# Mutating a nanobody against a four helix bundle protein

The target was a four helix bundle protein from Bacteria candidate phyla.

Target sequence: MAQIVTYRDLVVWQRSVEMVVAIYSLTELFPTAERYGLTAQMRRAAVSVPSNIAEGRRRGSRKEYRQFMLIAYGSGAELETQIEIAKRLSFGDSEHFDKAESLLSEVMRMLNKVLSILRS

Starting nanobody, numbered sequentially along the chain: EVQLVESGGGLVQAGGSLRLSCAASGFTLSTGLAGWYRQAPGKQRVVVASIFDDGLTGYPDSVKGRFTISRDNAKNTVYLQMNSLKPEDTAVYYCAKEGEEDPFDFHWGQGTQVTVSS

Modelled complex:
């Protein structure tokens, strides 16, 4: 039986959705004053990762796939920076930071590998 | 001709262990991303283990600590060691490899049934 293959089958997509959930849990610990500041920015960057993976896979020429993977990778790098800022400001706790960072690191390594496979 | 063939499934009591194997022919498992997925009836396929050619592995929380993926490049085979099995692990398990030169190529095995009785 042939199986339908969608973006939902991608390891990087599934793990990036888990990463988004971890960012929401982490940012719930942030001060209310950051609701429209760092909290909102981090959630937007996090959600952008799986969103761009799905869009690139769904619309699917190789060139478009690469373009959306690059956007996802850039959003991940933005989120890495925002996590570092949050740590230096002592927003959140080590447990939530460790989980978010571990998932994000895994996703970023996968995106980097996919981008290295795609050539133009 | 490209094939992935899973083996090692079966019936096991809760708390037991199984080792699944996935042998590739017609292409290599030593490069790129390979993984194990499972699908219970009426559910979406979910990844339960992934392994890259640099040895990075990943697991969802539901199986972390119980499942271990490994690869034997000499045998062109990927394994899934499943310990402390629970009834909720019951599913068809699939081996898969993402394409390296065409990202829309996705190679699936035929699946092997794992049934965990309470």
């Amino acid at each position: 039986m042939a199986q339908i293959v969608t973006y939902r089958d991608l390891v990087v997509w599934q793990r990036s959705v888990e990463m988004v959930v971890a960012i929401y849990s982490l940012t719930e610990l942030f001060p209310t004053a950051e609701r429209y500041g760092l909290t909102a920015q981090m959630r937007r960057a996090a959600v952008s990762v799986p969103s761009n993976i799905a869009e690139g896979r769904r619309r699917g020429s190789r060139k478009e796939y690469r373009q959306f993977m690059l956007i996802a990778y850039g959003s991940g790098a933005e989120l890495e920076t925002q996590i570092e800022i949050a740590k230096r400001l002592s927003f959140g706790d080590s447990e939530h930071f460790d989980k978010a960072e571990s998932l994000l690191s895994e996703v970023m390594r996968m995106l980097n590998k996919v981008l290295s496979i795609l050539r133009s | 001709e490209v094939q992935l063939v899973e083996s090692g499934g079966g019936l096991v009591q809760a708390g037991g262990s199984l080792r699944l194997s996935c042998a590739a022919s017609g292409f290599t498992l030593s490069t790129g991303l390979a993984g194990w997925y499972r699908q219970a009836p009426g559910k979406q396929r979910v990844v339960v283990a992934s392994i890259f050619d640099d040895g990075l592995t990943g697991y969802p929380d539901s199986v972390k600590g119980r499942f271990t993926i490994s690869r034997d490049n000499a045998k062109n085979t990927v394994y899934l060691q499943m310990n402390s099995l629970k009834p909720e692990d019951t599913a068809v398990y699939y081996c898969a490899k993402e394409g390296e030169e065409d990202p829309f190529d996705f190679h699936w095995g035929q699946g092997t049934q794992v049934t965990v009785s309470s």

Nothing was tested at the bench: all structures and effects on binding are computed predictions.

## Round 1: Phe52Ile/Pro103Tyr

The nanobody's Phe52, in CDR2, rested on target Met110. Its CDR3 residue Pro103 touched target Tyr65 and Leu118 and hydrogen-bonded through its backbone to Arg57. With Phe52Ile/Pro103Tyr, the interaction was predicted to be strongly disfavoured, and the starting design remained the incumbent. No reliable pose emerged, so contacts could not explain why.

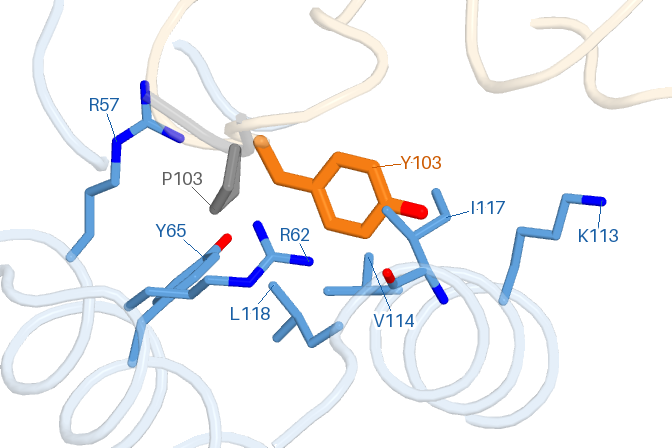
Pro103Tyr overlaid on the earlier pose, with the old side chain gray, the new one orange and target residues, including Tyr65 and Leu118, blue. Dashes in these pictures mark polar contacts in a single prediction; the description keeps to bonds found in a majority of the models.

## Round 2: Leu33Phe/Phe106Tyr

Leu33 in CDR1 touched target Val11, and Phe106 in CDR3 touched target Val5. The binder with Leu33Phe/Phe106Tyr was a stronger predicted hit and became the incumbent.

Phe33 stayed on Val11, while Tyr106 lay against target Leu10 and hydrogen-bonded to the Val11 backbone. Binder Tyr37 and Asp102 also gained polar contacts. Tyrosine's hydroxyl may have anchored the loop, though either mutation could have contributed.

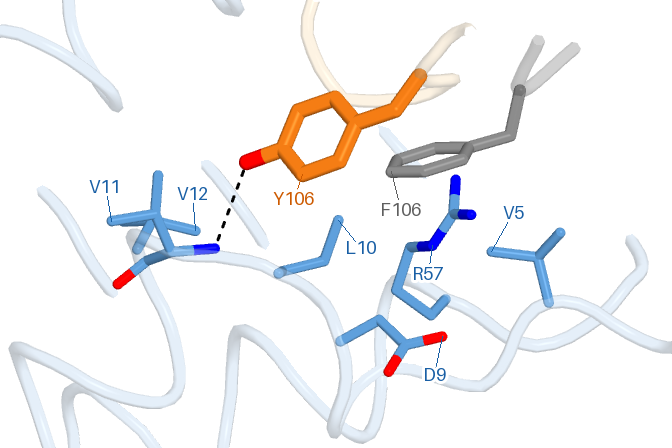
Phe106Tyr beside target Val5, Leu10 and Val11.

## Round 3: Gly58Asp/Asp102Met

Gly58 in CDR2 grazed target Glu106, while Asp102 in CDR3 formed a salt bridge with target Arg57 and a hydrogen bond with Tyr65. They became aspartate and methionine, and the computed outcome was a steep decline. No dependable pose was found, but a new acid near Glu106 might have been repelled.

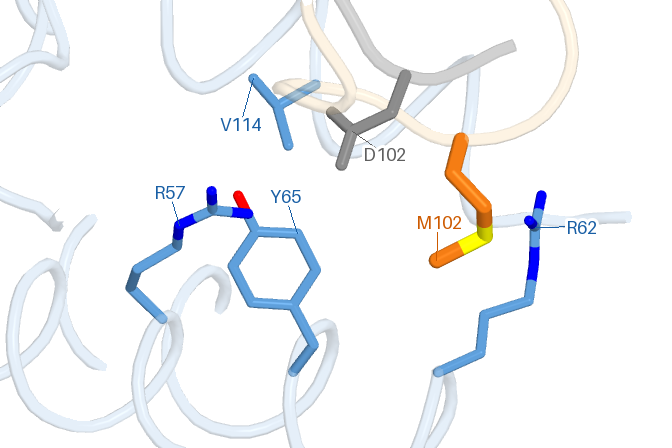
Asp102Met with target Arg57, Arg62 and Tyr65.

## Round 4: Phe33Ala/Pro103Val

The incumbent's Phe33 covered target Val11, and its Pro103 sat against target Val114 and Ile117. Phe33Ala/Pro103Val was evaluated, and the prediction was highly unfavourable. The binder's placement was uncertain. Alanine plausibly gave up hydrophobic contact, and valine may have loosened a loop that proline had stiffened.

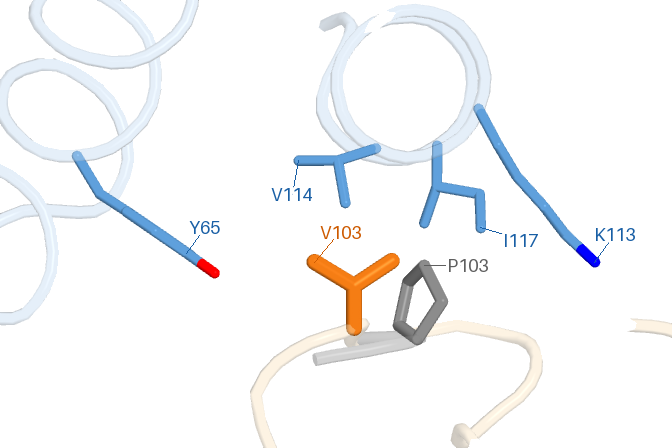
Pro103Val overlaid on the earlier pose, near target Val114 and Ile117.

## Round 5: Gly58Ser/Tyr106Arg

Binder Gly58 only brushed target Glu106, whereas binder Tyr106 engaged Leu10 and the Val11 backbone. Gly58Ser/Tyr106Arg sharply reduced modelled binding relative to the incumbent.

Ser58 hydrogen-bonded to target Arg15 and Glu106, and Arg106 lay along target Val5 and Leu10. The tyrosine's hydrogen bond disappeared, however, as did binder Asp102's links to Arg57 and Tyr65. Those losses probably outweighed the gains.

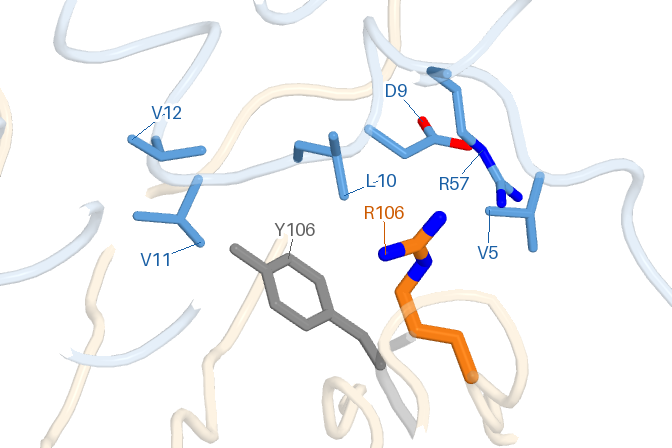
Tyr106Arg among target Val5, Leu10 and Val11.

## Round 6: Glu101Lys/Phe104Pro

In CDR3, Glu101 skimmed target Ile117, and Phe104 nestled among target Leu10, Val12, Met69 and Val114. Under Glu101Lys/Phe104Pro, binding was predicted to be heavily disfavoured, with no trustworthy pose. Losing the aromatic ring was a plausible cause, but its effect could not be separated from the charge reversal.

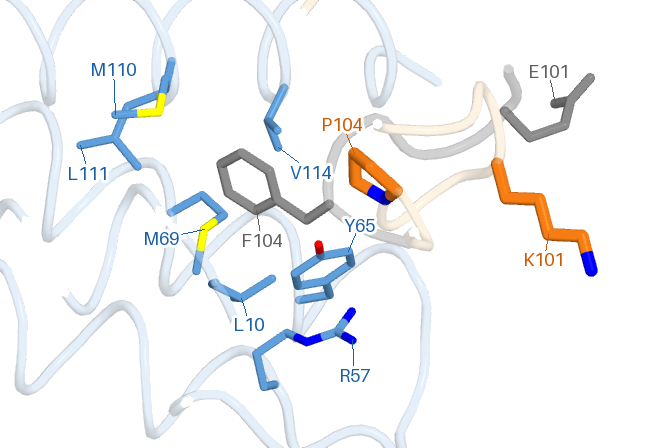
Glu101Lys/Phe104Pro overlaid on the earlier pose, with target Leu10, Met69 and Val114.

## Round 7: Asp54Thr/Phe104Ala

Asp54 in CDR2 formed a salt bridge with target Arg109, and binder Phe104 occupied the hydrophobic patch around target Met69. The Asp54Thr/Phe104Ala binder was a far weaker computed hit than the incumbent and could not be placed reliably. Shedding both a charge pair and a large nonpolar surface was presumably too costly.

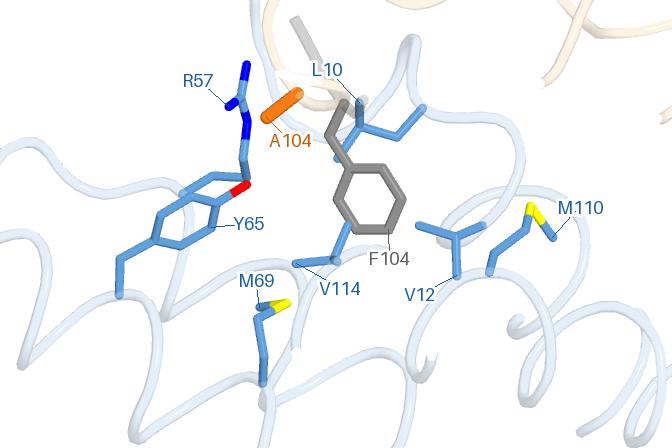
Phe104Ala overlaid on the earlier pose, with target Leu10, Val12, Met69 and Val114.

## Round 8: Tyr59Trp/Tyr106Pro

The backbone of Tyr59 in CDR2 hydrogen-bonded to target Arg15, while binder Tyr106 held Leu10 and Val11. Tryptophan and proline replaced them, and predicted binding fell steeply. No convincing pose remained. Proline cannot donate tyrosine's hydrogen bond and may also have bent CDR3.

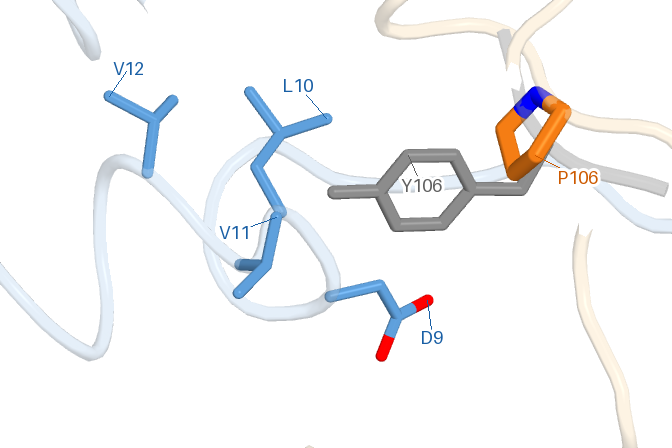
Tyr106Pro near target Leu10 and Val11.

## Round 9: Asp102Tyr/Asp105Leu

In CDR3, Asp102 bonded to target Arg57 and Tyr65, while Asp105 had no lasting partner. The computed verdict on Asp102Tyr/Asp105Leu was favourable, and both mutations were carried forward.

Tyr102 leaned on target Arg62, and Leu105 met target Ile4. Binder Pro103 and Trp108 gained packing, although Phe104 left target Leu10, Val12 and Val114. Trading two acids for larger, uncharged surfaces apparently more than repaid the lost salt bridge.

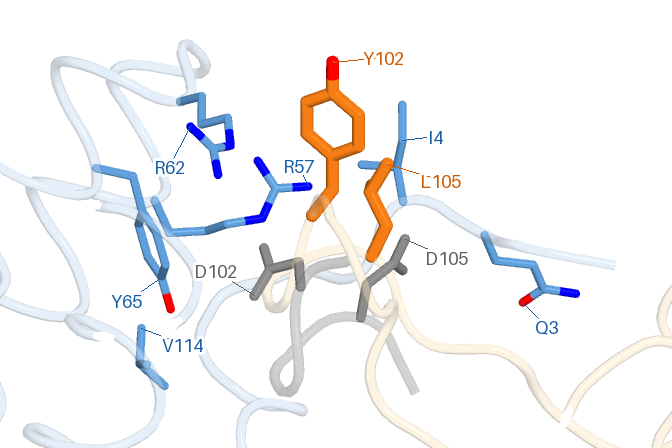
Asp102Tyr/Asp105Leu with target Ile4, Arg57 and Arg62.

## Round 10: Pro103Leu/Tyr106Phe

Binder Pro103 now touched target Ile117 and Leu118. Binder Tyr106 contacted Val5 and Leu10 and hydrogen-bonded to the target backbone at Gln3 and Val11. Pro103Leu/Tyr106Phe greatly reduced expected binding and left the pose unresolved. The missing proline constraint, the missing hydroxyl or both could have been responsible.

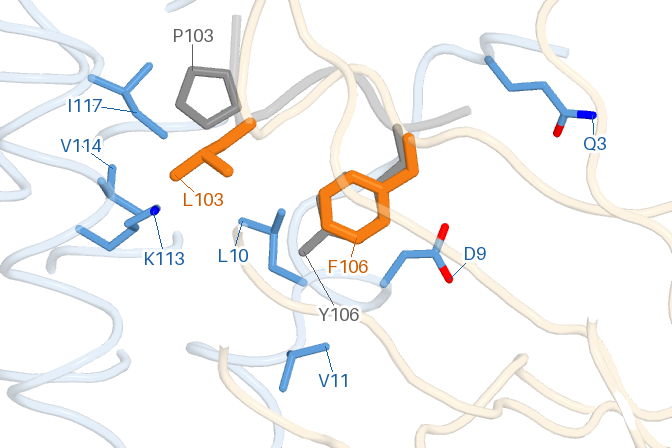
Pro103Leu/Tyr106Phe with target Leu10, Val11 and Ile117.

## Round 11: Phe104Pro/Tyr106Phe

The incumbent's Phe104 lay against target Arg57, Arg62 and Tyr65, and its Tyr106 bonded to Val11. With Phe104Pro/Tyr106Phe, the modelled interaction was strongly disfavoured.

Pro104 reached only Arg57. Phe106 kept the backbone pairing with target Gln3 but lacked the Val11 bond, and binder Pro103 lost Ile117 and Leu118. The loop as a whole seemed less well seated.

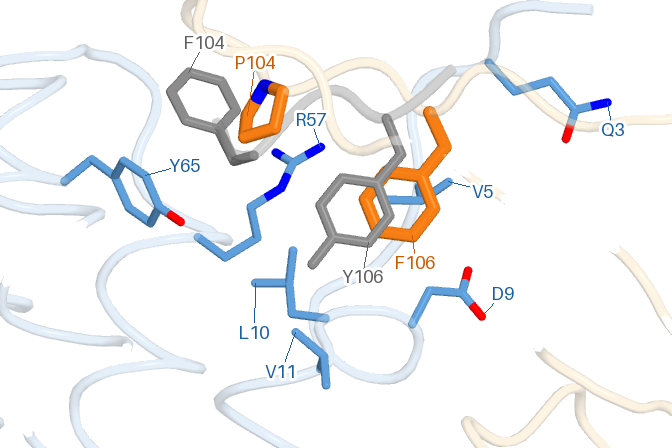
Phe104Pro/Tyr106Phe with target Val11, Arg57 and Tyr65.

## Round 12: Asp53Glu/Leu105Ser

Asp53 in CDR2 paired with target Lys113, and binder Leu105 rested on Ile4. The binder carrying Asp53Glu/Leu105Ser was a weaker predicted hit than the incumbent.

Glu53 preserved the salt bridge, but Ser105 hardly reached the target's N-terminal strand, and binder Tyr37 lost its bond to Val11. Reduced hydrophobic packing seemed the likelier cause, though neither mutation was tried alone.

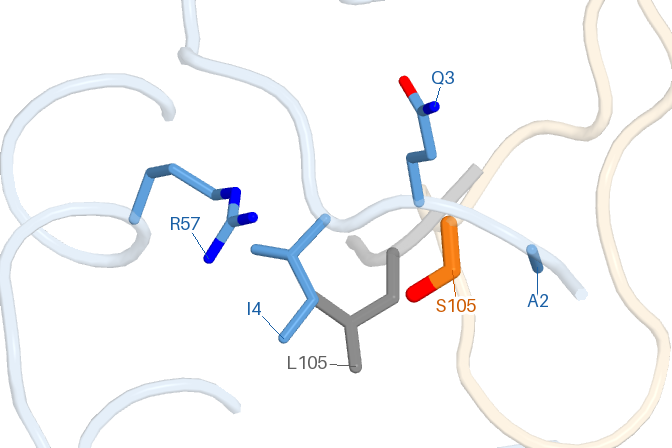
Leu105Ser beside target Ala2, Gln3 and Ile4.

## Round 13: Phe52Tyr/Glu100Asp

Binder Phe52 contacted target Arg109 and Met110, while Glu100 in CDR3 grazed target Ile117. They became tyrosine and aspartate, and the predicted outcome was an improvement, making this the incumbent.

Tyr52 lay against target Met110 and Lys113, and binder Asp54 gained a salt bridge to that lysine. Asp100 remained peripheral. A better fit between CDR2 and this basic helix may have explained the gain, though Asp100 could have helped indirectly.

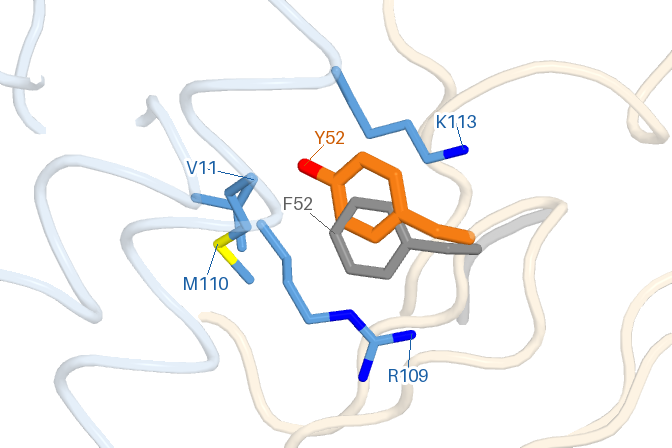
Phe52Tyr with target Arg109, Met110 and Lys113.

## Round 14: Asp53Tyr/Tyr106Arg

Binder Asp53 paired with target Lys113, and binder Tyr106 engaged Gln3, Leu10 and Val11. When Asp53Tyr/Tyr106Arg was evaluated, the computed call was very unfavourable, with no settled pose. Removing an acid and adding a base probably suited this arginine- and lysine-rich site poorly.

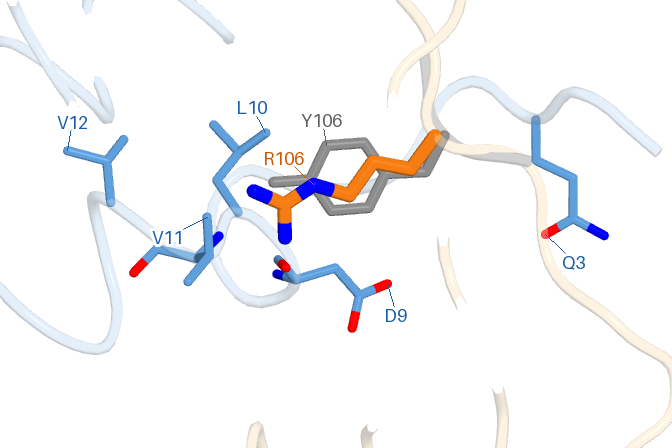
Tyr106Arg overlaid on the earlier pose, near target Gln3, Leu10 and Val11.

## Round 15: Leu56Phe/Pro103Trp

Leu56 in CDR2 touched target Glu106 and Arg109, and binder Pro103 fitted against Val114, Ile117 and Leu118. Leu56Phe/Pro103Trp cut predicted binding severely.

Phe56 added target Met110, while Trp103 kept Leu118 but shifted toward target Arg62 and Tyr65. Binder Asp54 lost its salt bridges, suggesting that the extra bulk displaced CDR2.

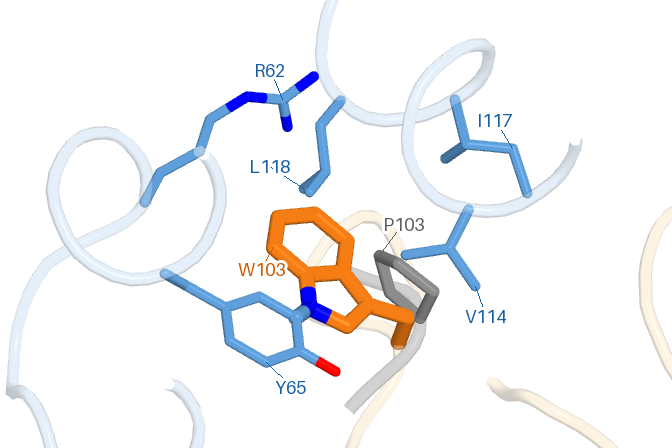
Pro103Trp among target Arg62, Tyr65 and Leu118.

## Round 16: Phe33Leu/Asp100Glu

Binder Phe33 sat on target Val11, and binder Asp100 brushed Ile117. Under Phe33Leu/Asp100Glu, which restored both starting residues, binding was predicted to be much less favoured.

Leu33 scarcely reached target Leu10, and Glu100 only skimmed target Arg62. Binder Tyr52, Asp54 and Leu56 each lost a contact, and framework Asp61 approached the like-charged target Glu18. The larger ring at 33 may have helped set the binder's orientation.

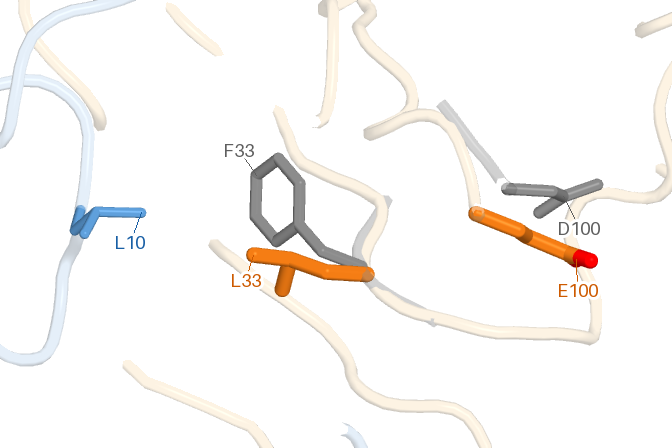
Phe33Leu/Asp100Glu with target Leu10, the old binder overlaid on the new pose.

## Round 17: Leu105Pro/Tyr106Phe

Binder Leu105 touched target Gln3 and Ile4, and its neighbour Tyr106 held Gln3, Leu10 and Val11. The Leu105Pro/Tyr106Phe binder was a much weaker modelled hit than the incumbent.

Pro105 moved to target Ala2, and Phe106 contacted Val5 and Leu10 without bonding to Val11. Binder Tyr102 gained hydrogen bonds to the target backbone, apparently too little to offset these losses and others in CDR2.

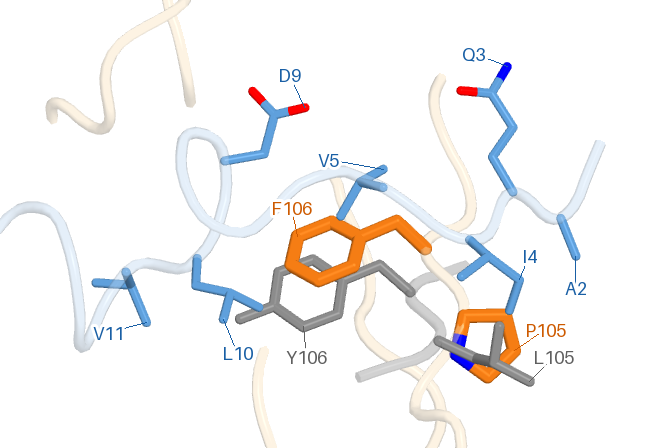
Leu105Pro/Tyr106Phe with target Ala2, Ile4, Leu10 and Val11.

## The resulting design

The best design came from round 13 and carried Leu33Phe/Phe52Tyr/Glu100Asp/Asp102Tyr/Asp105Leu/Phe106Tyr. It was predicted to bind far better than the start, with a confidently modelled interface.

Final sequence: EVQLVESGGGLVQAGGSLRLSCAASGFTLSTGFAGWYRQAPGKQRVVVASIYDDGLTGYPDSVKGRFTISRDNAKNTVYLQMNSLKPEDTAVYYCAKEGDEYPFLYHWGQGTQVTVSS

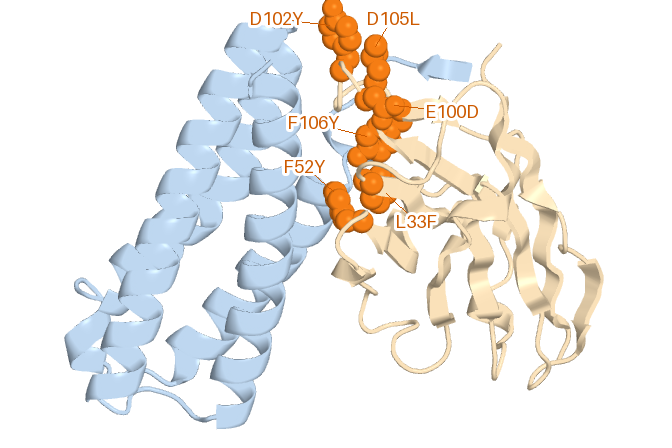
The whole final complex, with the target pale blue, the binder pale orange and side chains that differ from the start as orange spheres.

## What this target wants from a binder

Mutations came in pairs, so preferences at single positions are inferences. In CDR3, the predictions favoured a run of aromatic and nonpolar residues: Tyr102 on target Arg62, a compact Pro103 on Val114, Ile117 and Leu118, Phe104 among Arg57, Arg62 and Tyr65, and Leu105 on Gln3 and Ile4. At binder position 106 they favoured tyrosine, which both covered target Leu10 and hydrogen-bonded to the Val11 backbone.

Elsewhere they favoured aromatic rings at binder positions 33 and 52, facing target Val11 and Met110, and acids at 53 and 54 opposite target Lys113 and Arg109. The framework's Tyr37, Arg45, Val47, Asp61 and Trp108 also carried the interface but were never varied.

The predictions argued against replacing the binder's Pro103, shrinking Phe104 or Phe33, giving up Tyr106, putting serine or proline at 105, or removing the acids at 53 and 54. Extra hydrogen bonds elsewhere did not rescue designs that lost these features.